The binder, an antibody Fv, covered a helical surface of an HPF/RaiA family ribosome-associated protein from Lysobacter, where nonpolar patches lay among acidic and basic side chains. All structures and binding effects described here came from computation rather than measurement.

Target: MPYTPEQIEAEFQRLSATLARVQARAGRGLDYELERRLDAHRRTLSDMVGADGAVLVLDTVNAGKQAMGQERPGDYLAAMETSRRTLALVLRRLRHRAEAA

Starting design: VH: DVQLQESGPSLVKPSQTLSLTCSVTGDYNEFTPISWIRKFPGNRLEYMGYVVDDLYPFYNPSLKSRISITRDTSKNQYYLDLNSVTTEDTATYYCANAQYDYWGQGTLVTVSA VL: DIVLTQSPATLSVTPGNSVSLSCRASQSISDLLHWYQQKSHESPRLLIKYASTLVSGIPSRFSGSGSGTDFTLSINSVETEDFGMYFCQQLSGFPRTFGGGTKLEIK

Co-folded model of the target and the binder:
């Protein structure tokens, strides 16, 4: 079942909002609810973007989880943001290709 | 169907740069991440990193200072450069797609004086 | 790094019998585990993704189960082409890591 570009963008924005909360709480220890939300985002967005995009979704979620558990989360936060931005670029390019067709 | 094939030298001297090419043919999507994985003697596998198209690559932290993974968009080829190699970098090197359901045949690289 | 411990290191089986291979993670990895088969002089072959999803084209005698830290690959009625190395891989932690493998050999 295909997903619309609008549905994919909405889920990406929900993931981004959860990651903003992760950044605000980084270094304060594990937060079970945020981990649960990240896992739900991973499953949903990975299904929407297909197997190739799922690698970036996975790495973004994993970096976020690691940032919560570390006293010095800076490297994980940087990895999280890099992966999120790369995913955003991939999604934009996929949308652009679909519109040109 | 996607086909991947590694190519490059089979012997590299210590302190040099190991350079490998992954050639991708078939039903290829430029947004497919291409990963590099190596297998050491003794059956230990190590994930090295990946790149998506010509975008920012992602590296195993243990290799971060020595590794470069890039893509030539005009030739549908991906490159692995590993700097300052030692005999501990002797391994069979593979490239694979994002889902790991297509792997190259692997290429053995021996690092020896 | 997340450590994956595979057991047993070697498993001898007569064709036609069923086996289970274990992979245990050093911390919870949810369902983020893949299983591979690798025969001598061949590339790894993905069998199971996300703990339990059988890859298209893989025989149905292969199945995967588990979540969290304990995972199992099961092979119903082992065939002669199933002998070789089996590896698990986790995709939850950075970097991704592999288990040390289980060798499945003829008894």
């Amino acid at each position: 079942m295909p997903y619309t570009p609008e549905q994919i963008e909405a889920e990406f924005q929900r993931l981004s909002a959860t990651l903003a909360r992760v950044q605000a709480r980084a270094g304060r220890g594990l937060d079970y609810e945020l981990e649960r939300r990240l896992d739900a985002h991973r499953r949903t967005l990975s299904d929407m973007v297909g197997a190739d995009g799922a690698v970036l979704v996975l790495d973004t979620v994993n970096a976020g989880k690691q940032a919560m558990g570390q006293e010095r989360p800076g490297d994980y936060l940087a990895a999280m943001e890099t992966s999120r931005r790369t995913l955003a670029l991939v999604l934009r390019r996929l949308r652009h290709r679909a519109e040109a067709a | 169907d996607v086909q991947l094939q590694e190519s490059g030298p089979s012997l590299v001297k210590p302190s040099q740069t190991l350079s490998l090419t992954c050639s991708v043919t078939g039903d290829y999507n430029e947004f497919t991440p291409i990963s590099w994985i190596r297998k050491f003697p003794g059956n230990r596998l190590e994930y090295m990193g990946y790149v998506v198209d010509d975008l920012y690559p992602f590296y195993n932290p243990s290799l971060k200072s020595r590794i470069s993974i890039t893509r030539d968009t005009s030739k549908n080829q991906y490159y692995l450069d590993l700097n300052s190699v030692t005999t501990e970098d002797t391994a069979t090197y593979y490239c694979a797609n994002a889902q790991y359901d297509y792997w190259g045949q692997g290429t053995l690289v021996t690092v020896s004086a | 790094d997340i450590v994956l411990t595979q057991s047993p290191a070697t498993l001898s089986v007569t064709p036609g019998n069923s086996v289970s291979l274990s992979c245990r993670a050093s911390q919870s990895i949810s369902d983020l585990l893949h299983w591979y088969q690798q025969k001598s002089h061949e590339s790894p072959r993905l069998l199971i993704k996300y703990a339990s999803t059988l890859v298209s084209g893989i025989p149905s005698r292969f199945s995967g189960s588990g979540s969290g830290t304990d995972f199992t690959l099961s092979i119903n009625s082992v065939e002669t082409e199933d002998f070789g190395m089996y590896f698990c891989q986790q995709l939850s932690g950075f970097p991704r890591t592999f288990g040390g493998g289980t060798k499945l050999e003829i008894k």

Numbering ran sequentially along each chain. H: and L: mark the binder's heavy and light chains, and target residues carry no prefix.

The first variant, L:S92N + L:R96K, replaced a serine with a backbone hydrogen bond to N62 and an arginine salt-bridged to D59. Predicted binding was much weaker, and the starting design remained the running best. No reliable pose emerged. Lysine kept the charge but may not have reproduced arginine's reach and hydrogen-bonding geometry, although the asparagine could also have been responsible.

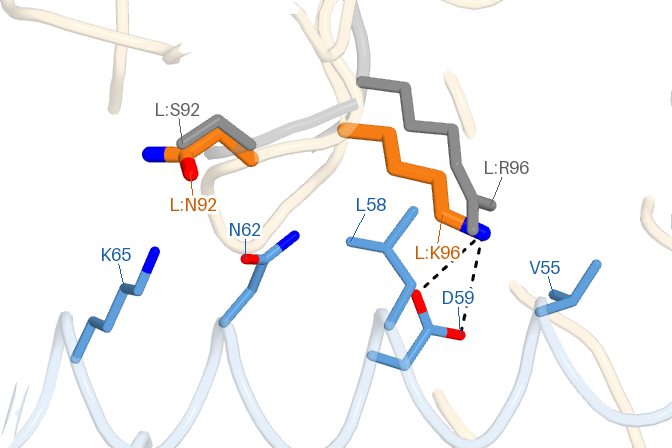
L:S92N + L:R96K near D59 and N62, with old side chains in gray, new ones in orange and target residues in blue. Each close-up shows one of several predicted models, with close polar atoms joined by dashes; only those that persist from model to model count as bonds in the text.

H:Q99V changed a CDR-H3 glutamine that rested against A51. Computed binding was essentially unchanged, and the swap was not kept. Valine also packed against A51, suggesting that this contact did not need a polar amide.

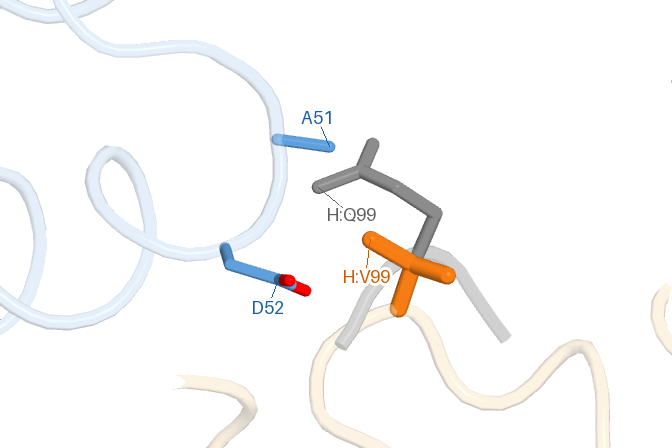
H:Q99V beside A51 and D52.

In H:T32H + L:R96I, the threonine had touched and hydrogen-bonded to D52, while the arginine had paired with D59. This variant came out far behind in the prediction. Its placement was uncertain, but isoleucine could not offer D59 a countercharge, and histidine may have been too bulky beside D52.

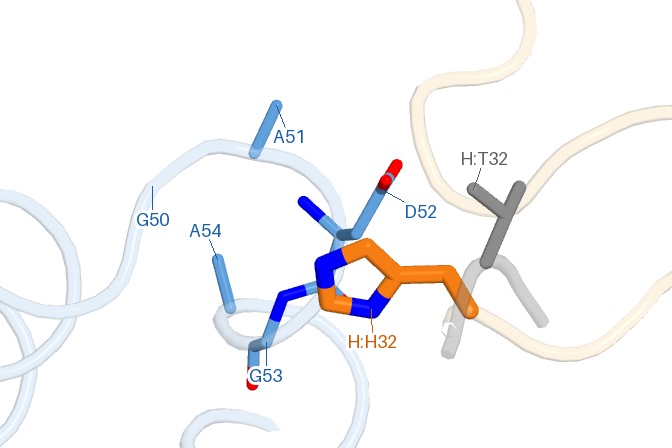
H:T32H near A51 and D52, overlaid on the earlier design's pose.

L:G93F + L:F94M altered neighbors in CDR-L3: a glycine that grazed N62 and Q66, and a phenylalanine whose backbone hydrogen-bonded to Q66. The prediction put it level with the running best, which stayed in place. The new ring lay against Q66, and methionine kept the backbone bond while contacting D59. Extra packing on these polar residues apparently added little.

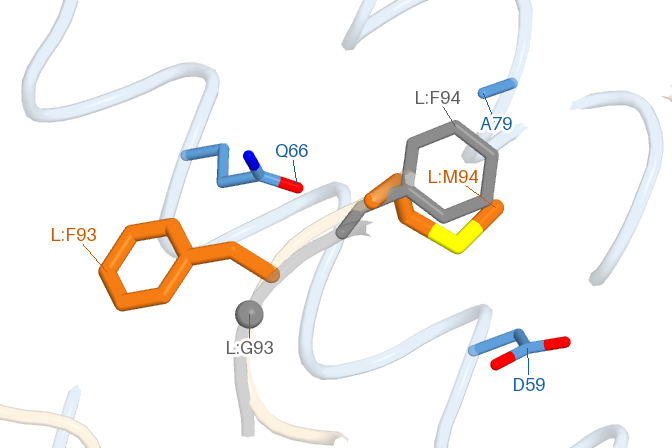
L:G93F + L:F94M with D59, Q66 and A79.

H:A98M + L:R96A enlarged an alanine in marginal contact with D52 and V55 and shortened the arginine bridging to D59. Computed binding went down sharply, with no dependable pose. Methionine may have crowded the helix, but every replacement of L:R96 had now accompanied a large loss, pointing to the salt bridge as a likely anchor.

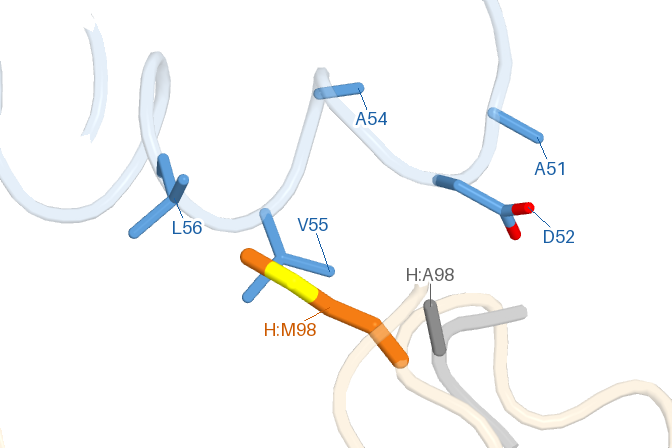
H:A98M near D52 and V55, overlaid on the earlier design's pose.

H:Y56W + L:L32F placed larger aromatic groups where tyrosine had contacted T82 and leucine had contacted R42 and L58. Predicted binding was far weaker. The complex could not be modelled with confidence, so crowding by either ring remained only a possible cause.

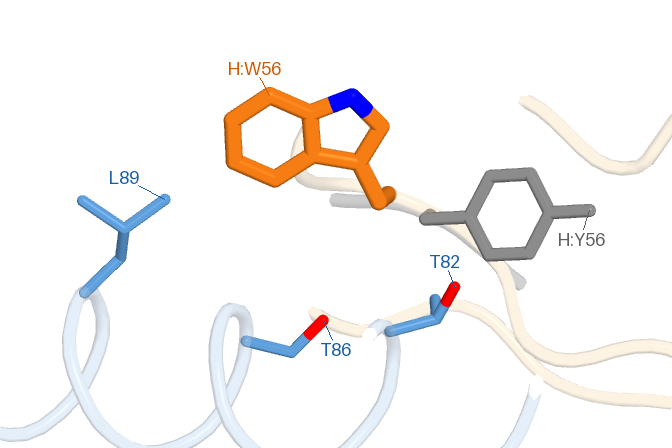
H:Y56W with T82, T86 and L89.

H:N29T + L:S92A replaced an asparagine that brushed D52 and the serine with the backbone bond to N62. The variant came out ahead in the prediction and became the running best. Threonine lightly touched D52 and R97, while alanine kept only a faint contact with N62. The backbone bond thus seemed dispensable, but these contacts did not explain the gain.

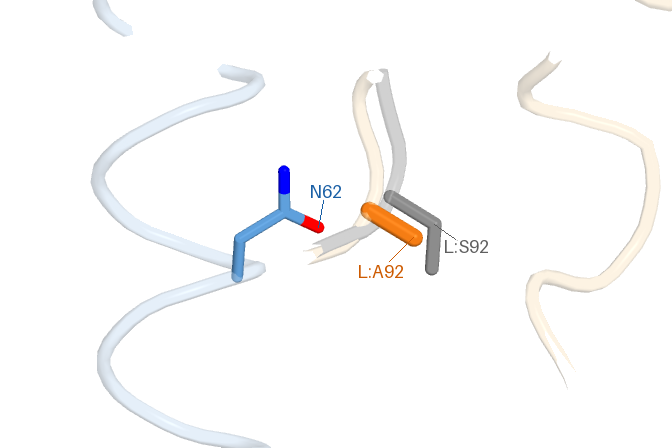
L:S92A beside N62.

H:V52G + H:F58L trimmed two CDR-H2 side chains that packed against L56, the phenylalanine also covering T82 and S83. Computed binding dropped steeply, and no trustworthy pose was found. Less nonpolar cover over L56 was a plausible cause, as was added loop flexibility from glycine.

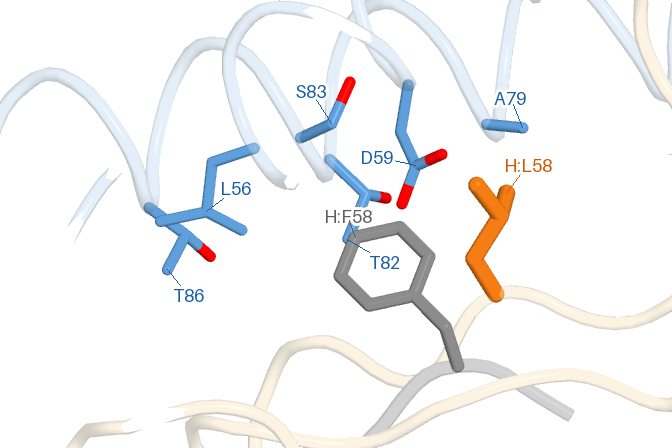
H:F58L with L56, T82, S83 and T86.

H:Q99L revisited the glutamine, which in the running best packed against A51 and hydrogen-bonded to its backbone. Predicted binding was stronger, and the swap was carried forward. Leucine kept the packing without that hydrogen bond, and the bond from L:F94 to Q66 also disappeared. Since valine had made no difference earlier, a nonpolar side chain with greater reach probably suited the small methyl group of A51.

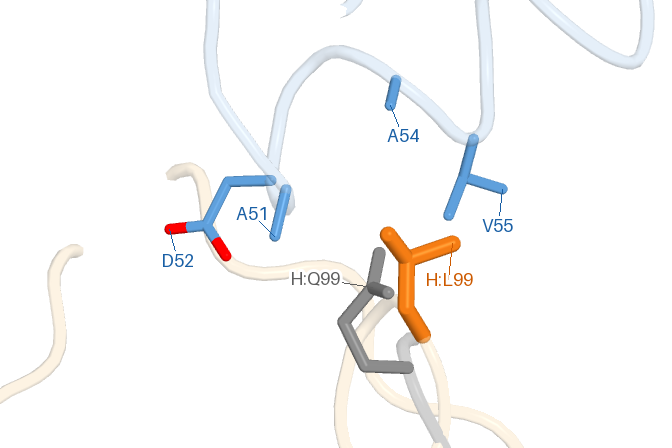
H:Q99L with A51, A54 and V55.

H:T32L + L:L32A exchanged the threonine hydrogen-bonded to D52 and the leucine lying on R42 and L58. It came out behind in the prediction. The new leucine only skimmed D52, and the alanine only skimmed N62. H:F31 gained packing and a backbone bond with D52, and H:A98 met V55, but these apparently did not offset the lost contacts.

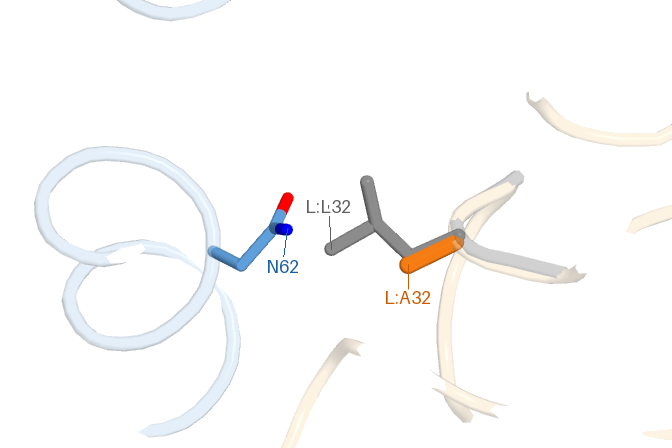
L:L32A near N62, with the old binder overlaid on the new pose.

H:E30Q + H:Y50N changed a glutamate salt-bridged to R97 and a tyrosine that covered V55, L56 and D59 while hydrogen-bonding to D59. A large fall in computed binding followed, leaving the pose unresolved. Asparagine was probably too short and polar to replace the ring, though the lost charge may also have mattered.

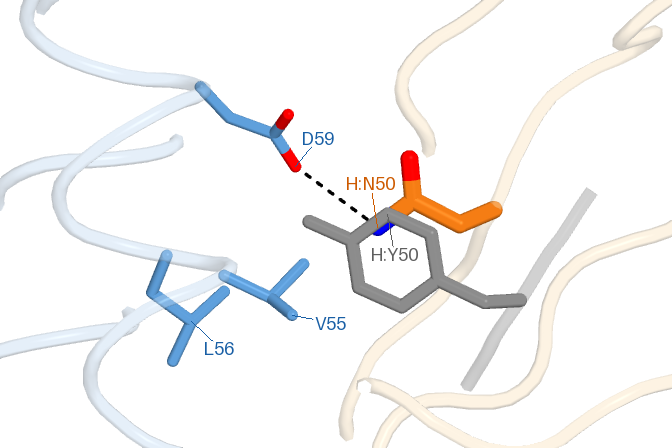
H:Y50N with V55, L56 and D59.

H:L99P + L:D31R replaced the leucine on A51 and reversed the charge of an aspartate paired with R42. Predicted binding became much weaker. Neither new residue held a stable target contact. H:Y56 left T82, and H:F58 left L56 and, along with L:F94, met A79. Proline may have distorted CDR-H3, and the arginine may have been repelled by R42.

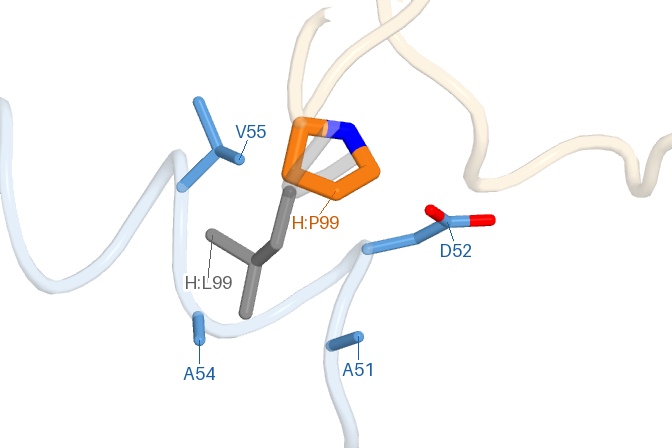
H:L99P near A51, D52 and V55.

H:P33A + H:D101E altered a CDR-H1 proline packed against D52 and V55 and a CDR-H3 aspartate with no lasting target contact. Computed binding went up, making this the running best. Alanine packed against D52 and formed a backbone hydrogen bond to it, while H:T32 lost its own bond and the glutamate made no steady contact. Alanine has the backbone NH that proline lacks, a plausible source of the gain, although the swaps were not tested separately.

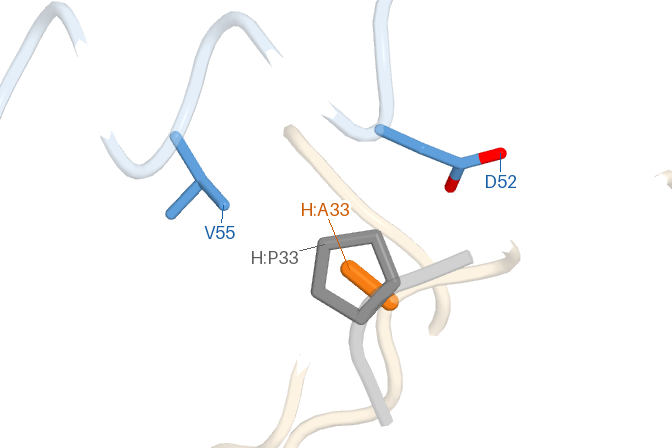
H:P33A with D52 and V55.

H:L55Q + L:F94E made two hydrophobic residues polar: a leucine nestled against T86, L89 and R93, and a phenylalanine by then just grazing D59. The variant finished far behind in the prediction. Neither replacement engaged the target consistently, and the salt bridge from H:D54 to R93 was among the contacts lost, despite some new packing elsewhere. Glutamine probably suited the nonpolar patch poorly, and glutamate may have been repelled by D59.

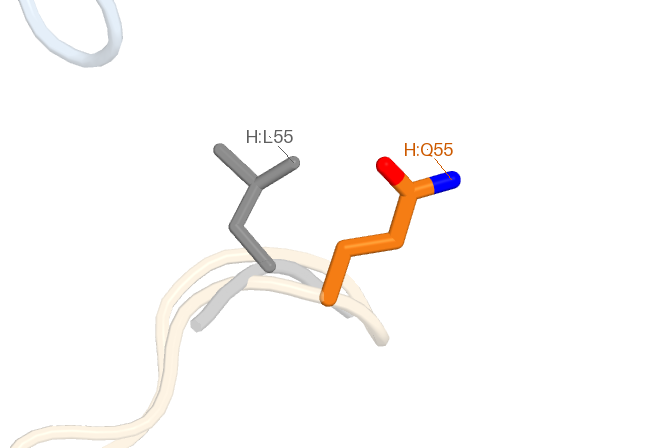
H:L55Q, with the old binder overlaid on the new pose and no target residue near enough to draw.

L:A92E + L:F94R introduced charges where alanine had lightly touched N62 and Q66 and phenylalanine had lightly touched D59. Computed binding went down by a wide margin. Glutamate formed a salt bridge with K65 and a backbone bond to N62, and arginine packed against D59, but H:F58 lost T82 and S83. The new polar contacts may have come at the expense of heavy-chain packing.

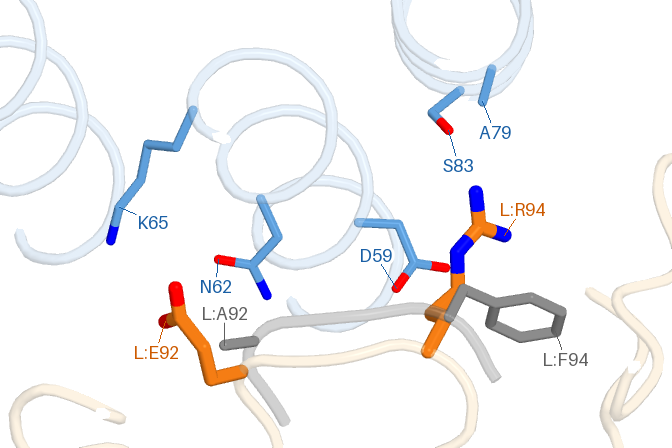
L:A92E + L:F94R with D59, N62, K65 and S83.

H:D54Y + H:L55I replaced an aspartate salt-bridged to R93 and the leucine on T86, L89 and R93. Predicted binding was weaker, and the running best stood. Tyrosine hydrogen-bonded to R93 without pairing its charge, and isoleucine made only glancing contact with the leucine's partners. At D52, the bond from H:T29 and the packing of H:A33 were also lost. This patch seemed to prefer a full negative charge, leucine's shape, or both.

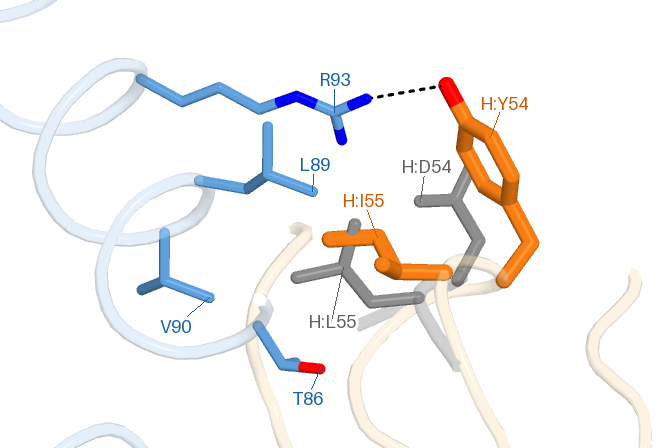
H:D54Y + H:L55I with T86, L89 and R93.

The best design overall carried H:N29T + H:P33A + H:Q99L + H:D101E + L:S92A. Its predicted binding was far stronger than that of the starting design, and its interface was modelled with confidence.

Final design: VH: DVQLQESGPSLVKPSQTLSLTCSVTGDYTEFTAISWIRKFPGNRLEYMGYVVDDLYPFYNPSLKSRISITRDTSKNQYYLDLNSVTTEDTATYYCANALYEYWGQGTLVTVSA VL: DIVLTQSPATLSVTPGNSVSLSCRASQSISDLLHWYQQKSHESPRLLIKYASTLVSGIPSRFSGSGSGTDFTLSINSVETEDFGMYFCQQLAGFPRTFGGGTKLEIK

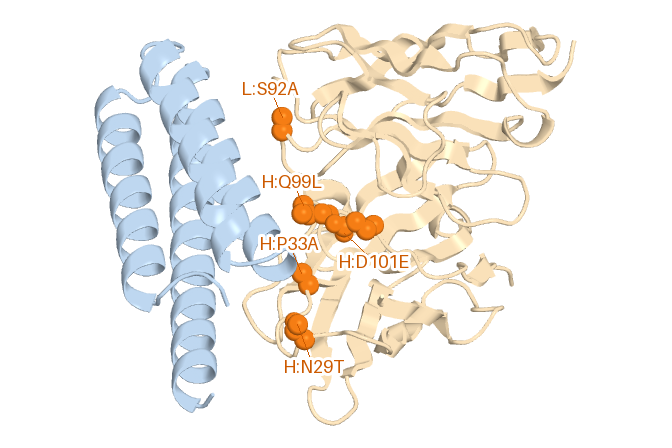
The whole final complex, with the target in pale blue, the binder in pale orange and side chains that differ from the start as orange spheres.

The predictions favored matched charges around a nonpolar center: arginine at L:96 for D59, and aspartates at H:53 and H:54 for R93. The center was covered by aromatic H:Y50 and H:F58 with H:V52 around L56, and flanked by leucines at H:55 for T86 and L89, at H:99 for A51, and at L:32 and L:91 for L58. H:F31 lay across R93, L94 and R97. D52 was best served by small hydrogen-bonding partners, namely threonine at H:29 and the backbone of alanine at H:33.

Changes to avoid included replacing L:R96, shrinking the side chains over L56, enlarging H:Y56 and L:L32 together, putting proline at H:99, facing R42 with another arginine, and adding charge at L:94. Only the swaps at H:99 to valine and leucine were tested alone, so the other preferences were inferred from paired swaps or modelled contacts.